# Mutational analysis of a nanobody against a Nisaea PAS domain-containing protein

The target, a PAS domain-containing protein from Nisaea: MILGHYRADHKYQRVHRHACNRAEGLLAYWHASSKDGSIPDRNAFNPHALQKWLGFISVYKYVEKLDDFVNALEGTLITQITGQDWTGKLASDVDRRFGSTFLDDLHDIRVSRAPLMDHVKIYQKDYKSATRLLLPIANKGSQEVDQVFLGLFPDWS

The starting nanobody, numbered sequentially along the chain: QVQLQESGGGLVQAGGSLRLSCKASGIILKLYRTTWYRQAPGKERELVALIYRRGSTYTVDSVKGRFTISRDNVQNTVYLEMNNLKPEDTAVYYCNAKLSRNSPDYWGQGTQVTVSS

Modelled complex:
């Protein structure tokens, strides 16, 4: 589930630390790729550069006509974690299915131009949780955010 | 303290209309995604319509063209305009407000809509 709020559990801190470390590594890479406060583009976020995190990443591309985001690339581990393959679906489709706030979360990233890291429950697996990372990525040759990279790192891995 | 108060429910004959209101205090609904849910006896609660912070809306297929969600930012109120009501629309209707991150969900107590045949 990509629902953007935390469901507290007293064991959360121990399990969350491992997922946070992986997410923090990707966040650090985003910051390192940011030249003079600029937003990285796909040249910095290519498969070779993201090798450590492959499978945990999905890409949502902004579709101006719809004021929505389409899932352009779904990490195989995200499909396993969520139980669904969202390739080609809209962020609003996720919200319609799960009552989530995912489209608003993506717009927040597009407007703020800043990453977000939070902790979420996996909707279809209430006993499982993950660290979620949302990263704004610019269109090549531009500083316009046209993509948001979703990193989803399960607490149990 | 945050409160969502639903109103506008009642008994109506099939084909009739109602407008539900969700008035908020303690939060500004413009800053929240607002959703109408409904729950019929013995059934799971289901999403009916939502309005995003940016103003775009969605209604489920079963009510598309009959129900319209809207927001009045001056009155801090979200509405569900329900036209051509059918007996299967009979349910308790709940208002939900949610920020797009790790904020709590806020729920109203619900308002009953009963559509007689």
């Amino acid at each position: 589930m990509i629902l953007g709020h935390y469901r507290a559990d007293h064991k959360y801190q121990r399990v969350h630390r491992h997922a946070c470390n992986r997410a923090e590594g990707l966040l650090a890479y985003w910051h390192a790729s940011s030249k003079d406060g600029s937003i990285p583009d796909r040249n910095a976020f290519n498969p070779h550069a993201l090798q450590k995190w492959l499978g945990f990443i999905s890409v949502y591309k902004y579709v101006e006509k719809l004021d929505d985001f389409v899932n352009a690339l779904e990490g195989t581990l995200i499909t396993q974690i969520t139980g669904q393959d969202w390739t080609g679906k809209l962020a609003s489709d996720v919200d319609r299915r799960f009552g989530s706030t995912f489209l608003d979360d993506l717009h927040d990233i597009r407007v703020s131009r800043a990453p977000l890291m939070d902790h979420v429950k996996i909707y279809q697996k209430d006993y499982k949780s993950a660290t979620r990372l949302l990263l704004p990525i610019a269109n090549k040759g531009s500083q316009e955010v046209d993509q948001v990279f979703l990193g989803l790192f399960p607490d149990w891995s | 303290q945050v409160q969502l108060q639903e109103s506008g429910g009642g008994l109506v004959q099939a084909g009739g209309s109602l407008r539900l209101s969700c008035k908020a205090s303690g939060i500004i609904l413009k800053l929240y995604r607002t959703t109408w849910y409904r729950q019929a006896p013995g059934k799971e609660r289901e999403l009916v319509a939502l309005i995003y912070r940016r103003g775009s809306t969605y209604t489920v297929d079963s009510v598309k063209g009959r129900f319209t969600i809207s927001r009045d930012n001056v009155q801090n109120t979200v509405y569900l305009e329900m036209n051509n009501l059918k007996p299967e629309d009979t349910a308790v209707y709940y208002c939900n407000a949610k920020l797009s991150r790790n904020s709590p969900d806020y729920w109203g107590q619900g308002t009953q809509v009963t559509v007689s045949s």

All structures and binding effects described here were computed, and none was measured.

## 1. R53K

Binder R53, in CDR2, formed salt bridges with D104 and D108 on a target helix and hydrogen-bonded to the D104 backbone. The R53K variant was predicted to bind much more tightly and became the parent sequence. Lysine still lay against D104 but kept only the salt bridge to D108. Its smaller cationic group may have fitted this acidic patch better, although the local contacts alone did not explain the gain.

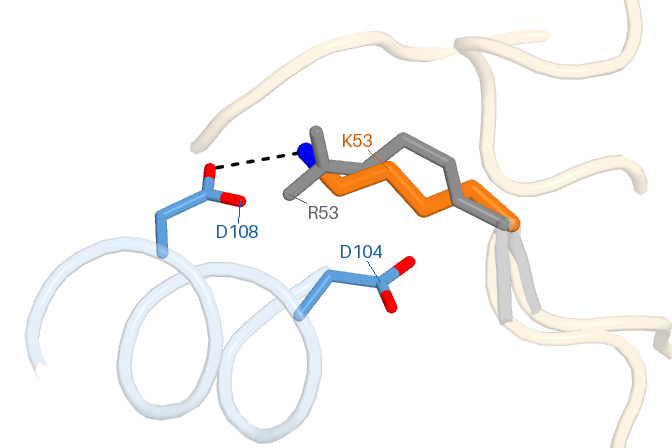
R53K beside target D104 and D108, with the old side chain in gray, the new one in orange and target residues in blue. The close-ups each come from a single predicted structure, whose polar contacts are dashed; the text goes by what most predictions agree on, which may be fewer bonds.

## 2. N102G

In the parent sequence, CDR3 residue N102 hydrogen-bonded to D118 and the H119 backbone on a target strand. N102G was strongly disfavored by the calculation. Glycine made no lasting contact, and the neighboring binder R101 lost hydrogen bonds to target T101, K121 and Y123. The asparagine probably helped hold this stretch of loop in place.

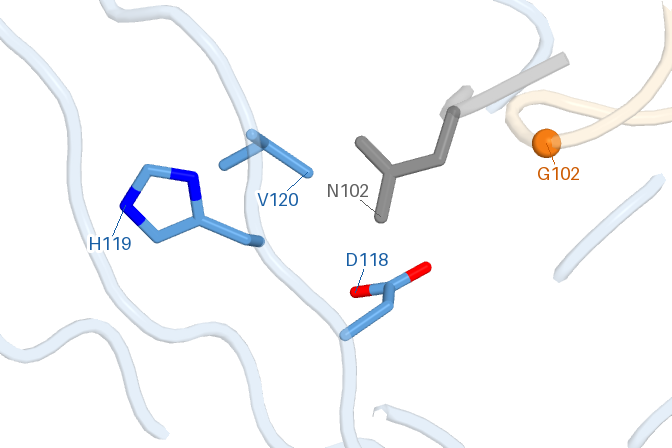
N102G with target D118, H119 and V120.

## 3. Y52F

Y52, in CDR2, rested against target D95, L103 and D104 and hydrogen-bonded to D95. With Y52F, predicted binding was greatly reduced. Phenylalanine retained the ring contacts and also touched S92, but the hydrogen bond was gone, as was the contact between binder R101 and target R132. The hydroxyl likely mattered because it gave the D95 carboxylate a polar partner.

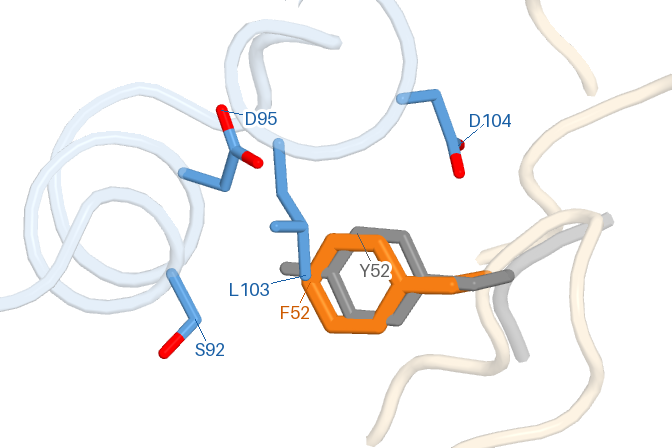
Y52F with target S92, D95, L103 and D104.

## 4. R54K

CDR2 residue R54 formed a salt bridge with target D67 and leaned on H107, close to the like charge of R110. R54K was computed to be unfavorable. Lysine preserved the D67 and H107 interactions and avoided R110, so the contacts offered no clear explanation. Arginine's flat guanidinium group may have suited the histidine ring better.

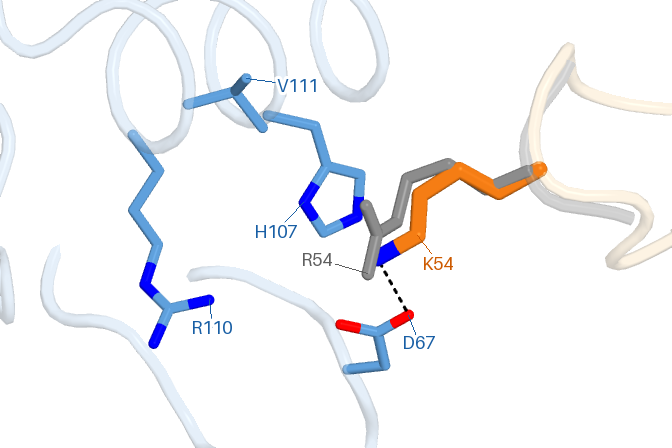
R54K with target D67, H107, R110 and V111.

## 5. Y58E

Y58, in CDR2, lay against R96 on a target helix. The Y58E variant was predicted to bind more weakly. Glutamate gained a salt bridge to R96 and a hydrogen bond to S92, but sat near the acidic target residues D68 and D93. Contacts elsewhere shifted, and binder N102 lost its bond to the H119 backbone. Charge repulsion and removal of the ring probably outweighed the new ion pair.

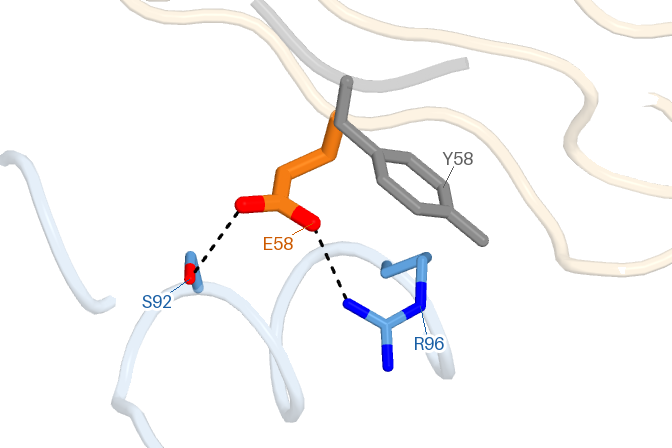
Y58E with target S92 and R96.

## 6. K53H

Binder K53 touched target D104 and paired with D108. K53H was predicted to be severely damaging, and the variant could not be placed reliably on the target. Histidine is shorter than lysine or arginine and mostly uncharged at neutral pH, so it was presumably a poor partner for these aspartates.

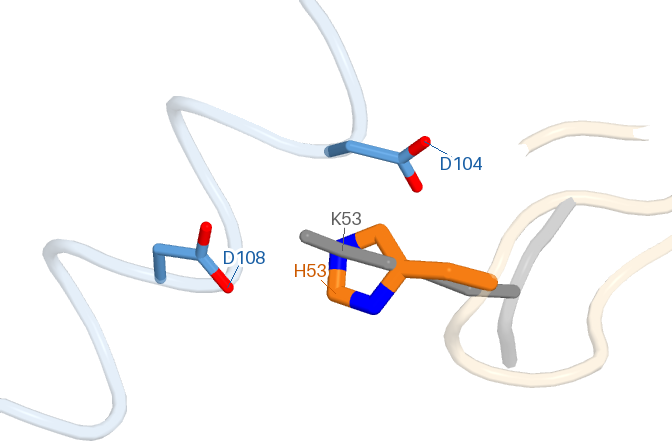
K53H with target D104 and D108.

## 7. N102H

The N102H mutation replaced the binder amide that linked target D118 and the H119 backbone. Predicted binding fell sharply. Histidine still hydrogen-bonded to D118 but missed the backbone, while binder R33 and R101 lost hydrogen bonds to target G99 and Y123, respectively. The bulkier ring may have displaced the binder enough to disturb these other sites.

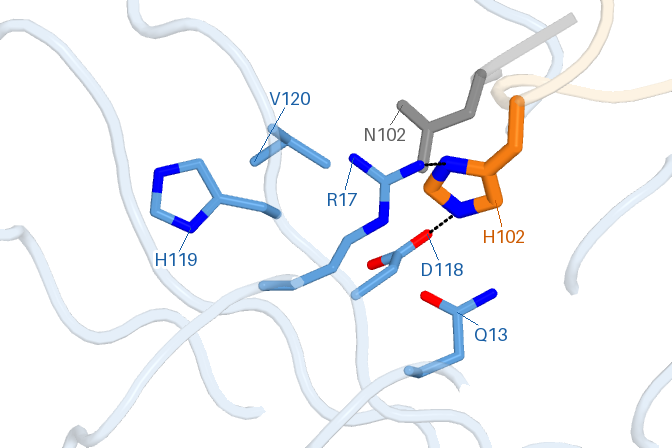
N102H with target Q13, R17, D118, H119 and V120.

## 8. R33N

R33, in CDR1, hydrogen-bonded to the backbone of target loop residues G99 and S100 and lay against T101. R33N was computed to be highly unfavorable, leaving the binding geometry uncertain. Arginine can present several hydrogen-bond donors to backbone carbonyls at the end of a long side chain, and asparagine probably lacked that reach.

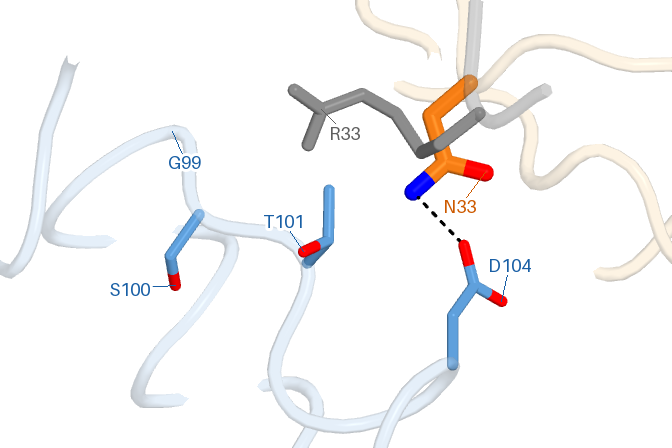
R33N with target G99, S100, T101 and D104.

## 9. Y58W

Y58W changed the aromatic side chain through which the binder met target R96. The mutation was favored by the calculation, and the variant, carrying R53K/Y58W, became the parent sequence. Tryptophan maintained the R96 contact, and binder Y52 now also touched target S92. The larger indole plausibly offered more surface for a cation–π interaction, without bringing a negative charge near the target's aspartates.

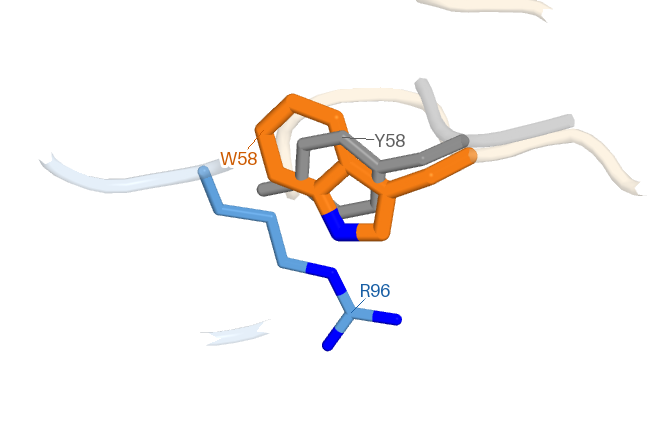
Y58W with target R96.

## 10. R54Y

Binder R54 paired with target D67 and touched H107, with R110 nearby. The R54Y variant was predicted to bind far more weakly. Tyrosine lay along target D104, H107, D108 and V111 and hydrogen-bonded to D108, but the D67 salt bridge disappeared, and binder R101 lost contact with target R132. Broader packing apparently could not replace a positive charge, whose removal cost more than the exchange for lysine had.

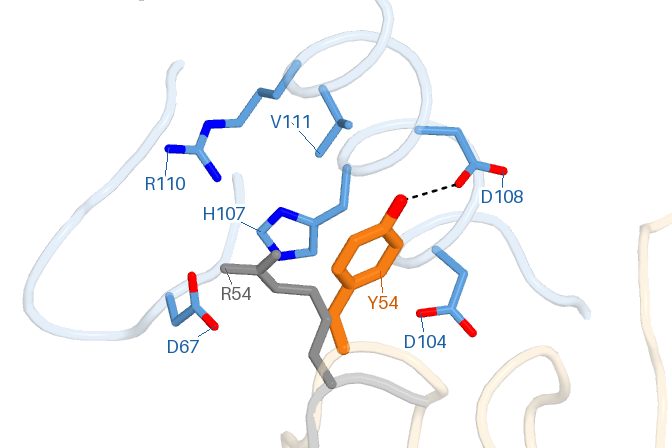
R54Y with target D67, D104, H107, D108, R110 and V111.

## 11. R33Y

R33Y put an aromatic ring where the binder's arginine had touched target T101 and bonded to the G99 and S100 backbone. The calculation strongly disfavored it. Tyrosine contacted the same residues but hydrogen-bonded only to S100. Binder Y52 lost contact with target S92, and binder R101 lost interactions with target T101 and Y123. Together with R33N, this suggested that the site needed both arginine's length and its array of donors.

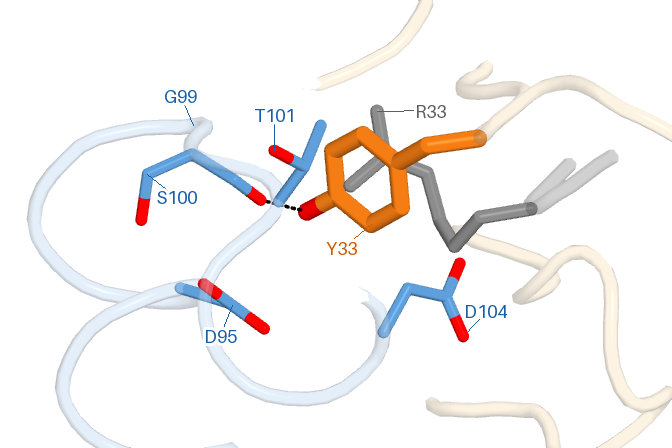
R33Y with target D95, G99, S100, T101 and D104.

## 12. Y52V

In the parent sequence, Y52 spanned target S92, D95, L103 and D104 and hydrogen-bonded to D95. Predicted binding was greatly reduced by Y52V, and no dependable model of the complex emerged. The short, branched valine could probably neither fill the space left by the ring nor satisfy D95.

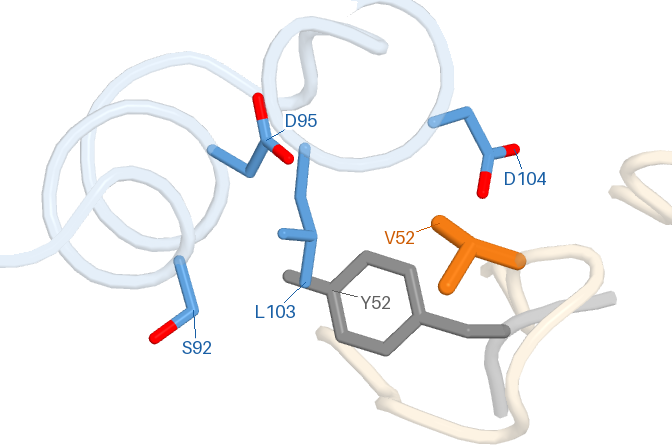
Y52V with target S92, D95, L103 and D104.

## 13. S100T

The binder's S100, in CDR3, only grazed target T101 and D105. S100T was computed to be unfavorable. Threonine made the same marginal contacts, while binder Y52 no longer touched target S92. The local contacts did not account for the result, though β-branching may have altered the loop's preferred shape.

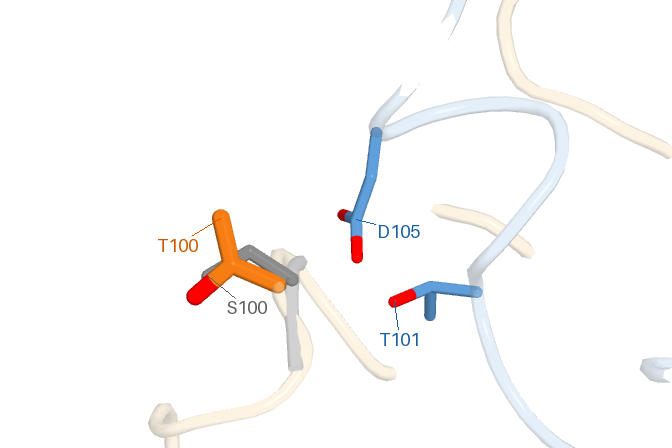
Binder mutation S100T with target T101 and D105.

## 14. N102D

Binder N102, hydrogen-bonded to target D118 and the H119 backbone, was exchanged for its acidic counterpart. N102D was predicted to be very damaging. Aspartate lost these bonds and merely brushed H119, V120 and K121, and binder R101 disengaged from target Y123. Although similar in shape, it lacked the amide donor and was probably repelled by D118. The glycine, histidine and aspartate results all pointed to a need for a compact, neutral hydrogen-bond donor.

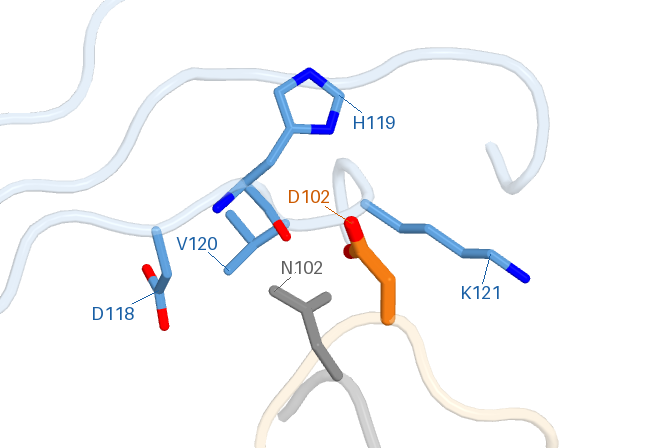
N102D with target D118, H119, V120 and K121.

## 15. Y52R

Y52R introduced a positive charge where the binder's tyrosine had bonded to target D95 and rested on S92, L103 and D104. The variant was heavily disfavored by the calculation, and its position on the target was unresolved. Despite the nearby aspartates, charge seemed no substitute for a rigid ring bearing a hydroxyl, a combination that phenylalanine and valine had also lacked.

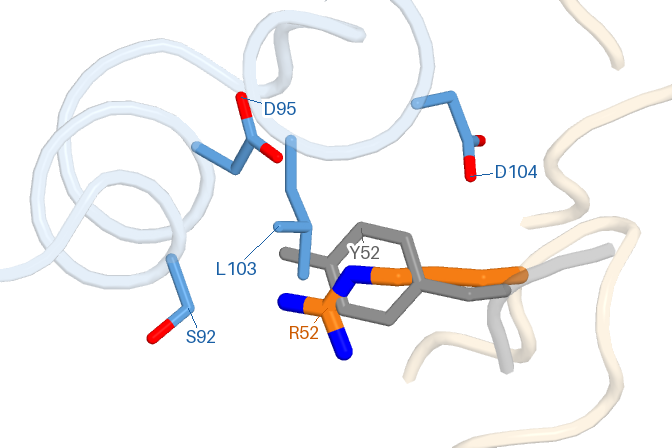
Y52R with target S92, D95, L103 and D104.

## What the predictions favored

The best design, R53K/Y58W, was predicted with a confident interface to bind much more tightly than the starting nanobody: QVQLQESGGGLVQAGGSLRLSCKASGIILKLYRTTWYRQAPGKERELVALIYKRGSTWTVDSVKGRFTISRDNVQNTVYLEMNNLKPEDTAVYYCNAKLSRNSPDYWGQGTQVTVSS

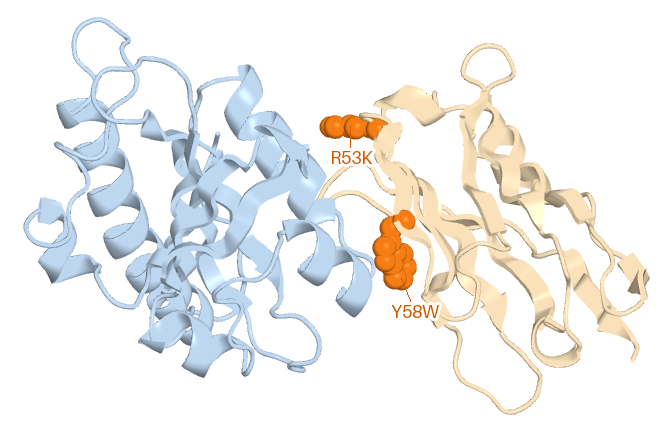
The final complex, with the target in pale blue, the binder in pale orange and the mutated side chains K53 and W58 as orange spheres.

In CDR2, the predictions favored long cationic side chains opposite the target's aspartates, with lysine at binder position 53 for D108 and arginine at 54 for D67. They favored aromatics at 52 and 58, specifically tyrosine to bond with target D95 and tryptophan to cover R96.

The target's exposed backbone was best served by binder R33 at the G99–S100 loop and by binder N102 at the D118–H119 strand. Binder K98 touched target T101, and binder R101 engaged T101, V120, K121, Y123 and R132, but neither position was varied.

The calculations argued against acidic residues at binder positions 58 and 102, removing the charge at 33, 53 or 54, losing the hydroxyl or ring at 52, and introducing threonine at 100. Extra contacts alone were a poor guide, since the predictions favored side chains that matched the local charge and preserved the hydrogen bonds at positions 33, 52 and 102.